An arginine on a helix marks the edge of this binding site, next to a leucine-proline stretch and a set of polar loops. The target is a DUF2173 family protein from a hydrothermal vent metagenome, and the binder is an antibody Fv. All structures and binding effects here are computed, not measured.

Target sequence: MSVYSAIARLPGVLAAGEYSYRGDRYSYDGDMTDEMAKMASIMCRSTSLTVHMQVNMMKSLGTDCGCSPSRGWVVNGADYTVCVIGNNFCFLNNGESSLNQVMSMLLEHVDDKNDEKI

Starting binder: VH: EVQLQQSGAELVKAGASVKLSCPASGLSYTDIYMHWVKQRPEQGLEWIGRIRLKKGNTKFDPKFQGKATITADTSSNTAYLQLSSLTSEDTAVYYCARFDEGAFRYWGQGTTLTVSS VL: DIQMTQSSSSFSVSLGDRVTITCKATEDIYGVLAWYQQKPGSAPRLLISGAKNLETGVPSRFSGSGSGKDYTLSITSLQTEDVATYYCQQSLDKTLTFGGGTKLEIK

Predicted starting complex, target first:
């Protein structure tokens, strides 16, 4: 079972998936249509590329924040959270899910070296 | 603060149905879930199922399918548990509970259901 | 579905004792486990989430540990207010399950 399928089973997880770092493939589980999953994959990958670029710019300016290479990002909204670690994305309901639990599972599983190729 | 104020005790005849309510207040979110848990006298806790109030979709422990129905009124943030074809095995305390950050953090006071012959 | 087994249904204990309550899952649950305390006439109270994370307001004499299928709740220096029934509960699946409970009784 893929890590995103295991995460999609957790309470409060609406959907989870992964995108290829080339952007040409994706897979998912949970409450999404194929169209939604394609859009989510593109948007999450684009955000990851931007975060990676910004962290690398900080390092290049001599500011060592310990953020490079980036491991992922979180957008915490009022009712929902989007969490991306490596190339795995998930959508969480804030009122039921555990972000810490999701992040722990993803960090243990995901190969951080892939972030350097973006 | 989250409060779950369950409906009062029920005494119901075998073969009948009952509908228990769990209005919630003090919530920080608009898209919430509510869970129901059964506890027979001197027995352990049994998860019955849950509902996502906004969408109405449910999930049940298989042994309660056909016995339990969970519904909701999103405008009042109230979840309902309906039990059908009552038997003595349904005599129990029924809790509603909110699952959050990996555990049931908020519990109602429980509703005692007694099924008489 | 994932089943949770608490092998001991009750313990007779003395004040000040160290008590260990065990819980076993039928499959690996990756630490996705909670412990609850319940006293007669009351709803359960959360003690520990994520197998080891002590909840705010819970005395430090409580701790949780374990991994894989095997988990424990420990109470160091048992107090009179710790006389209760303790339940484990897995939430790896959206079909949640509780252990059968372990009741502590003072000798």
């Amino acid at each position: 079972m893929s890590v995103y399928s295991a995460i999609a089973r957790l309470p409060g997880v609406l959907a989870a998936g992964e995108y290829s770092y080339r952007g040409d493939r994706y897979s998912y589980d949970g409450d999404m249509t194929d169209e939604m999953a394609k859009m989510a994959s593109i948007m999450c990958r684009s955000t990851s590329l931007t975060v990676h670029m910004q962290v690398n710019m900080m390092k290049s300016l001599g500011t060592d924040c310990g953020c490079s290479p980036s491991r992922g990002w979180v957008v915490n909204g009022a009712d929902y959270t989007v969490c991306v670690i490596g190339n795995n994305f998930c959508f969480l309901n804030n009122g039921e899910s555990s972000l810490n639990q999701v992040m722990s599972m993803l960090l243990e599983h995901v190969d951080d070296k892939n972030d350097e190729k973006i | 603060e989250v409060q779950l104020q369950q409906s009062g005790a029920e005494l119901v005849k075998a073969g009948a149905s009952v509908k228990l309510s769990c209005p919630a207040s003090g919530l920080s979110y608009t898209d919430i879930y509510m869970h129901w848990v059964k506890q027979r006298p001197e027995q352990g806790l049994e998860w019955i199922g849950r509902i996502r109030l906004k969408k109405g979709n449910t999930k049940f422990d298989p042994k309660f399918q056909g016995k339990a129905t969970i519904t909701a009124d999103t405008s009042s943030n109230t979840a309902y548990l309906q039990l059908s074809s009552l038997t003595s095995e349904d005599t129990a305390v029924y809790y509603c509970a909110r699952f959050d950050e990996g555990a049931f953090r908020y519990w109602g006071q429980g509703t005692t259901l007694t099924v008489s012959s | 579905d994932i089943q949770m087994t608490q092998s001991s249904s009750s313990f007779s204990v003395s004040l000040g004792d160290r008590v260990t309550i065990t819980c076993k899952a039928t499959e690996d649950i990756y630490g996705v486990l909670a412990w609850y305390q319940q006293k007669p006439g009351s709803a359960p109270r959360l003690l520990i989430s994520g197998a080891k994370n002590l909840e705010t307001g819970v005395p430090s004499r409580f701790s949780g540990s374990g991994s894989g299928k095997d988990y424990t709740l420990s109470i160091t220096s048992l107090q009179t207010e710790d006389v209760a029934t303790y339940y484990c509960q897995q939430s790896l699946d959206k079909t949640l399950t509780f252990g059968g409970g372990t009741k502590l009784e003072i000798k």

Residues are numbered sequentially along each chain. Each round tests one mutation against the reference, the best design so far.

## Round 1: light-chain Leu92

Could light-chain L92F boost binding to the target? Yes, the predicted gain is large.

In CDR-L3, Leu92 only grazes the target's Arg9 and Leu10. Phe92 packs against both and against Ala6, and forms a backbone hydrogen bond with Leu10. Light-chain Lys94 also gains a bond to the Leu10 backbone, although it stops packing on Arg9 and light-chain Ser91 eases off the target's Pro11. The broad ring probably covers this largely nonpolar patch better and helps seat the loop. The variant becomes the reference.

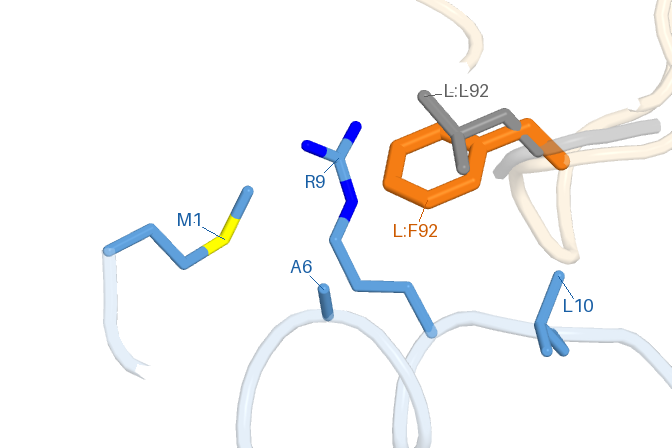
Light-chain L92F near the target's Ala6, Arg9 and Leu10, with the old side chain gray, the new one orange and target residues blue. Here and below, any dashes link polar atoms that lie close in one sampled model; the discussion ignores those that don't recur across predictions.

## Round 2: light-chain Ser91

Would light-chain S91D hurt the binder's grip? Yes, it is predicted to weaken it greatly.

Serine and aspartate alike make scant contact with the target's Leu10 and Pro11, but light-chain Lys94 loses its bond to the Leu10 backbone. A negative charge without a partner may be costly beside these nonpolar residues and may unsettle CDR-L3. Ser91 stays.

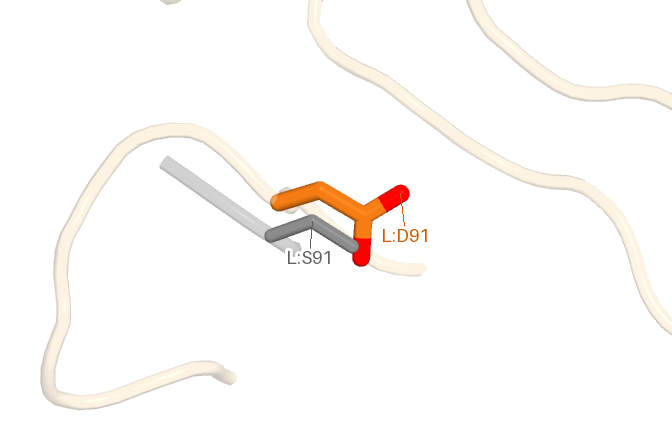
Light-chain S91D, with no target residue close enough to be drawn.

## Round 3: heavy-chain Phe99

Could heavy-chain F99L weaken the interaction? Unlikely; it is expected to strengthen it.

Leu99 in CDR-H3 packs against the target's Pro11 and Glu96, just as phenylalanine does. The gains lie elsewhere: heavy-chain His35 now packs on Glu96, and the backbone of light-chain Tyr30 bonds to the target's Gln101. The smaller side chain may let the surfaces settle closer. The reference now carries both light-chain Phe92 and heavy-chain Leu99.

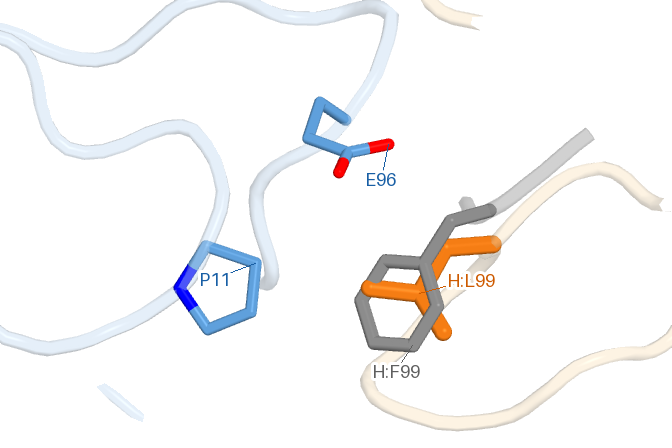
Heavy-chain F99L beside the target's Pro11 and Glu96.

## Round 4: light-chain Lys94

Could light-chain K94H tighten binding? No, predicted binding falls.

Lys94 hydrogen-bonds to the target's backbone at Ala8, Leu10 and Val13, and packs on Leu10. Histidine keeps only the backbone-to-backbone bond with Arg9. Lysine's long, flexible arm and charged tip suit a cluster of backbone carbonyls, which a short, rigid ring probably cannot reach. Lys94 is retained.

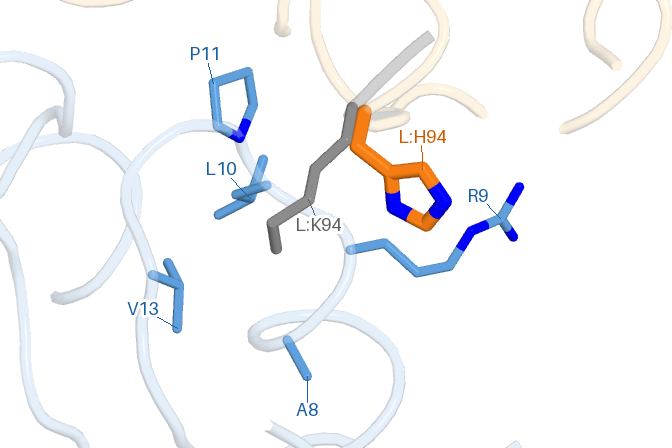
Light-chain K94H with the target's Ala8, Arg9, Leu10, Pro11 and Val13.

## Round 5: light-chain Asp93

Would light-chain D93S loosen the binder's hold? Yes, the modelled hold is weaker.

Asp93 forms a salt bridge with the target's Arg9, whereas serine merely brushes Arg9 and Pro11. Losing the charge pair is the most plausible cause, and the reference keeps its aspartate.

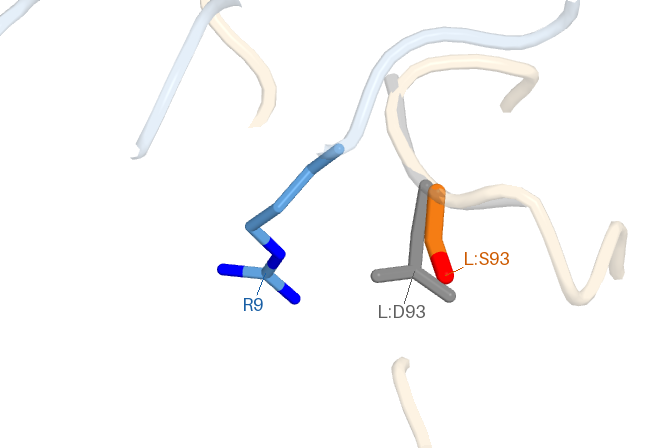
Light-chain D93S next to the target's Arg9.

## Round 6: heavy-chain Thr30

Could heavy-chain T30S weaken the interaction? Unlikely; predicted binding stays similar.

In CDR-H1, both threonine and serine hydrogen-bond to the target's Asp79 through backbone and side chain. Heavy-chain Tyr29 stops packing on Asp79, apparently at little cost. Threonine's methyl group seems dispensable, but with nothing gained, the reference is unchanged.

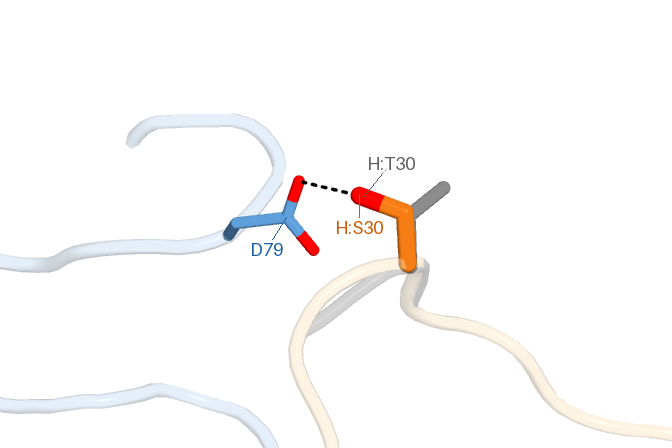
Heavy-chain T30S beside the target's Asp79.

## Round 7: heavy-chain Tyr29

Could heavy-chain Y29K boost binding? No, the computed loss is large.

Tyr29 lies against the target's Asp79, Asn94 and Gly95, while lysine hardly reaches Gly95. Heavy-chain Thr30 and Asp31 also lose their hydrogen bonds to Asp79. New contacts, including a salt bridge from heavy-chain Lys54 to Asp79, do not make up the difference. The flat ring probably braces CDR-H1 against the target's loops in a way a flexible chain cannot. Tyr29 stays.

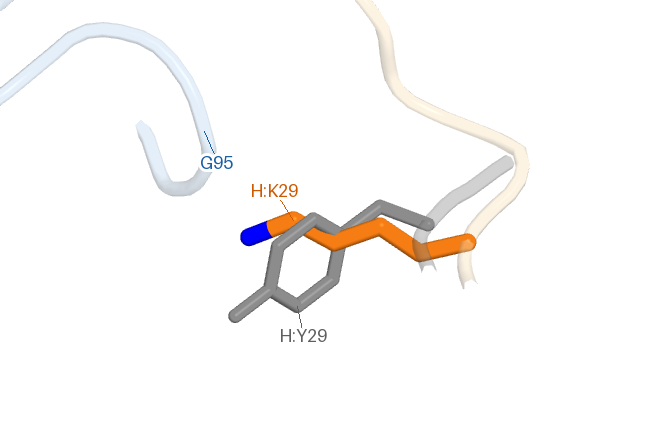
Heavy-chain Y29K near the target's Gly95, with the old binder laid onto the new pose.

## Round 8: light-chain Leu96

Would light-chain L96M hurt the binder's grip? No, predicted binding holds steady.

Leu96 in CDR-L3 sits at the fringe of the target's Pro11, and the longer methionine packs against it. Meanwhile, heavy-chain His35 stops packing on the target's Glu96. These changes may offset each other, or both may matter little. The mutation is not carried forward.

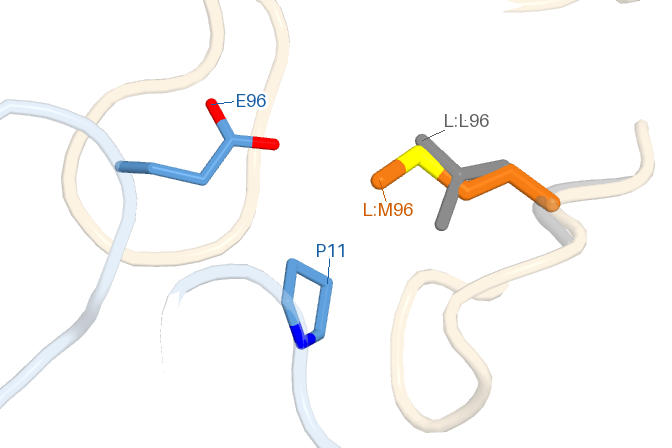
Light-chain L96M with the target's Pro11 and Glu96.

## Round 9: heavy-chain Thr30

Could heavy-chain T30I weaken the interaction? Unlikely; binding is expected to remain about the same.

Isoleucine has no hydroxyl, so the side-chain bond to the target's Asp79 disappears while the backbone bond survives. Together with the serine result, this suggests that the backbone matters more here than the side chain. The reference keeps Thr30.

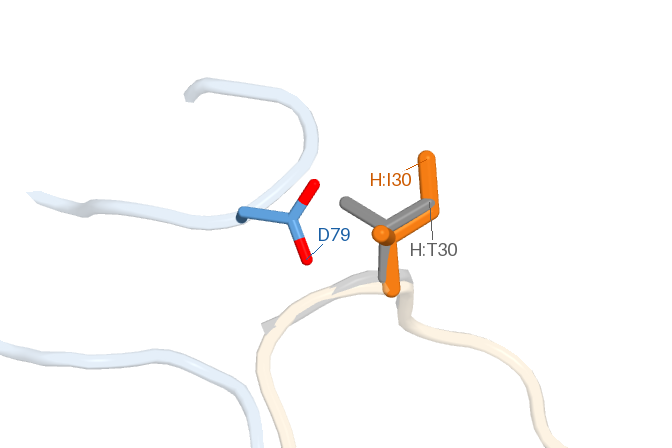
Heavy-chain T30I next to the target's Asp79.

## Round 10: light-chain Phe92

Could light-chain F92E improve binding? No, it is predicted to reduce it.

Glutamate forms a salt bridge with the target's Arg9, but gives up the ring's packing on Ala6, Arg9 and Leu10, along with the backbone bond to Leu10. Another charge pair seems to repay only part of that loss. Phe92 remains.

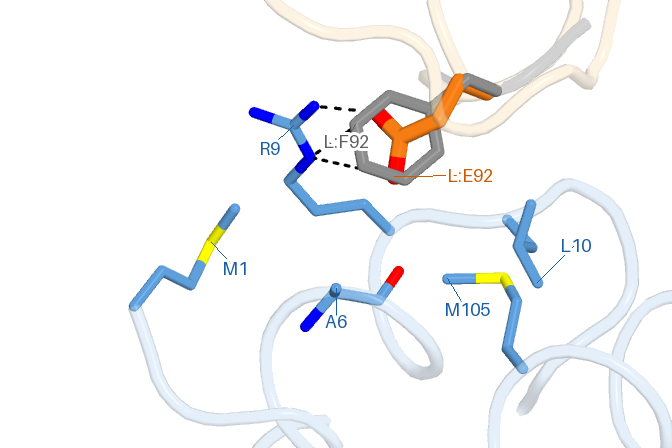
Light-chain F92E among the target's Met1, Ala6, Arg9, Leu10 and Met105.

## Round 11: light-chain Phe92

Would light-chain F92L, which restores the starting residue, hurt the grip? Yes, modelled binding drops sharply.

Leucine packs only on the target's Leu10, and neither it nor light-chain Lys94 hydrogen-bonds to that residue's backbone. Light-chain Tyr30 also loses contact with the target's Gln101 and Met105. Being nonpolar is evidently not enough: leucine lacks the ring's breadth and, unlike glutamate, offers no salt bridge in return. Phe92 is kept.

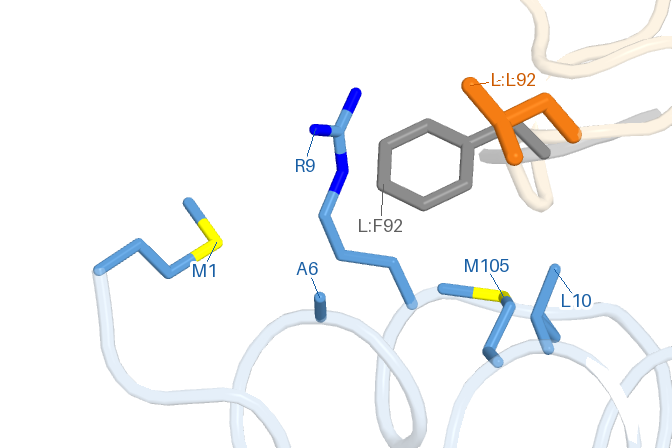
Light-chain F92L among the target's Met1, Ala6, Arg9, Leu10 and Met105.

## Round 12: heavy-chain Glu101

Could heavy-chain E101D weaken the interaction? Unlikely; the prediction hardly moves.

Both acids hydrogen-bond from CDR-H3 to the target's Ser98 and Asn100, and the packing simply shifts from Ser98 to Asn100. This polar edge appears to accept either length. The reference stays as it is.

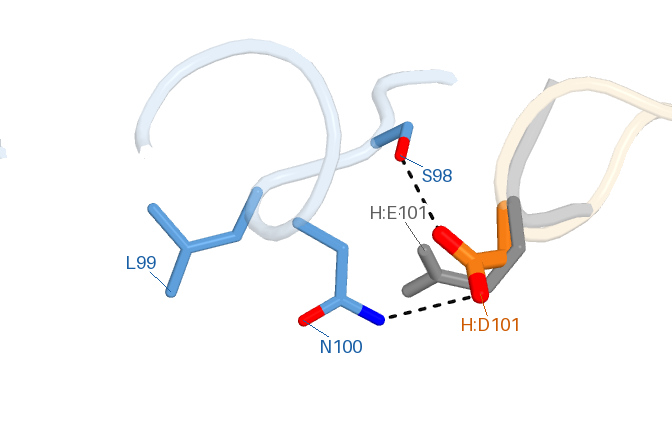
Heavy-chain E101D beside the target's Ser98, Leu99 and Asn100.

## Round 13: heavy-chain Tyr33

Could heavy-chain Y33K strengthen binding? No, the predicted outcome is far worse.

Tyr33 in CDR-H1 packs on the target's Asn93 and Glu96. With lysine, the complex cannot be modelled reliably, so its contacts are unknown. Losing the ring's flat surface may be responsible, but this is only a guess. Tyr33 stays.

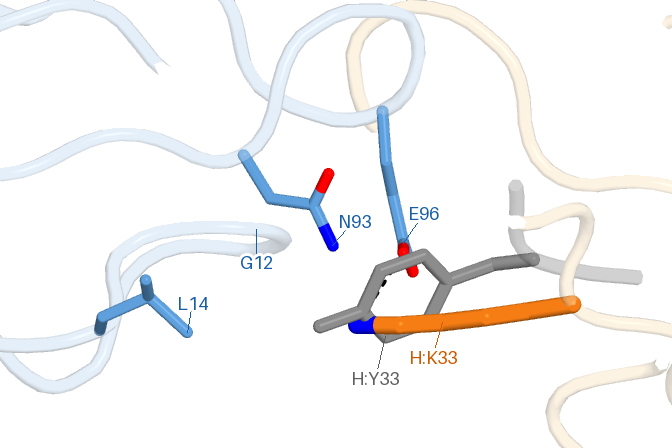
Heavy-chain Y33K with the target's Gly12, Leu14, Asn93 and Glu96.

## Round 14: heavy-chain Arg52

Would heavy-chain R52E hurt the binder's grip? Yes, it is expected to weaken it severely.

Arg52 in CDR-H2 only skims the target's Leu14, Tyr80 and Asn93, and glutamate skims just Asn93, so direct contacts explain little. The pose shifts: heavy-chain Tyr29 loses its packing on Asp79, Asn94 and Gly95, while heavy-chain Tyr33 gains contacts and heavy-chain Arg50 pairs with the target's Glu96. Reversing the charge may be unfavorable on a target face that bears Asp79 and Glu96. Arg52 is retained.

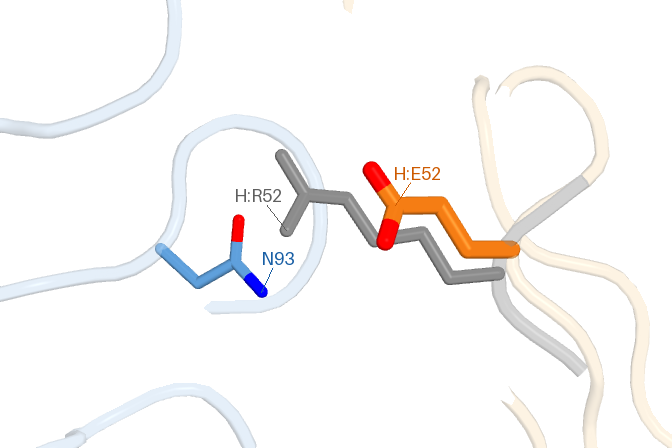
Heavy-chain R52E near the target's Asn93, with the old binder laid onto the new pose.

## Round 15: heavy-chain Tyr33

Could heavy-chain Y33W weaken the interaction? Yes, computed binding is weaker.

Tryptophan keeps the packing on the target's Asn93 and Glu96 and adds a hydrogen bond to Asn93, while heavy-chain Arg52 gains one to Tyr80. However, heavy-chain Asp31 loses its backbone bond to the target's Asp79 and its packing on Tyr80. A ring seems to suit this position better than lysine does, but the bulkier one may displace its neighbors. The reference keeps Tyr33.

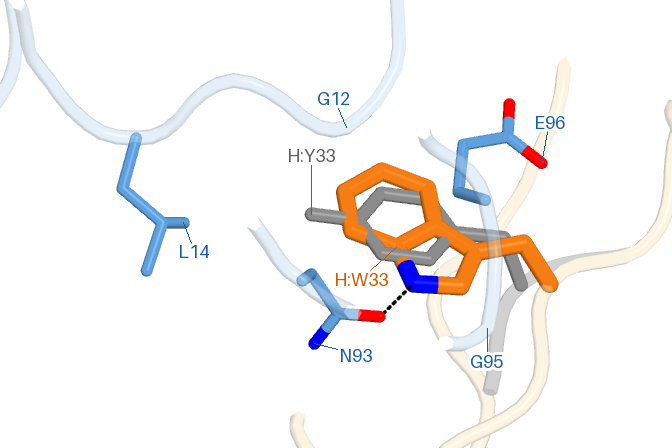
Heavy-chain Y33W with the target's Gly12, Leu14, Asn93, Gly95 and Glu96.

## What the target wants

The best design carries light-chain L92F and heavy-chain F99L. It is predicted to bind far better than the start, with a confidently modelled interface.

Final binder: VH: EVQLQQSGAELVKAGASVKLSCPASGLSYTDIYMHWVKQRPEQGLEWIGRIRLKKGNTKFDPKFQGKATITADTSSNTAYLQLSSLTSEDTAVYYCARLDEGAFRYWGQGTTLTVSS VL: DIQMTQSSSSFSVSLGDRVTITCKATEDIYGVLAWYQQKPGSAPRLLISGAKNLETGVPSRFSGSGSGKDYTLSITSLQTEDVATYYCQQSFDKTLTFGGGTKLEIK

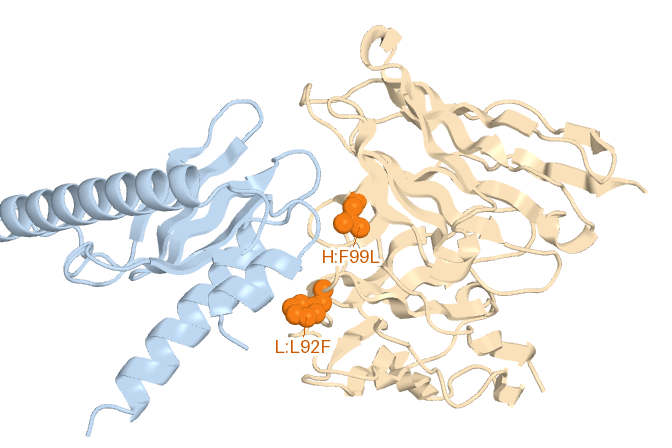
The final complex, with the target pale blue, the binder pale orange and side chains that differ from the start as orange spheres.

On the light chain, the predictions favor an aromatic ring at 92 over the target's Ala6, Arg9 and Leu10, an acid at 93 facing Arg9, and lysine at 94 reaching the target's backbone. Position 91 does far better with serine than with a negative charge.

On the heavy chain, they favor tyrosines at 29 and 33 against the target's loops around Asp79 and Asn93 to Glu96, leucine at 99 against Pro11 and Glu96, and arginine at 52. Heavy-chain positions 30 and 101 and light-chain position 96 tolerate the alternatives tried.

The predictions argue against trading rings for charged side chains, enlarging heavy-chain Tyr33, or reversing the charge of heavy-chain Arg52. A new salt bridge or hydrogen bond is not expected to help here if it costs the surrounding fit.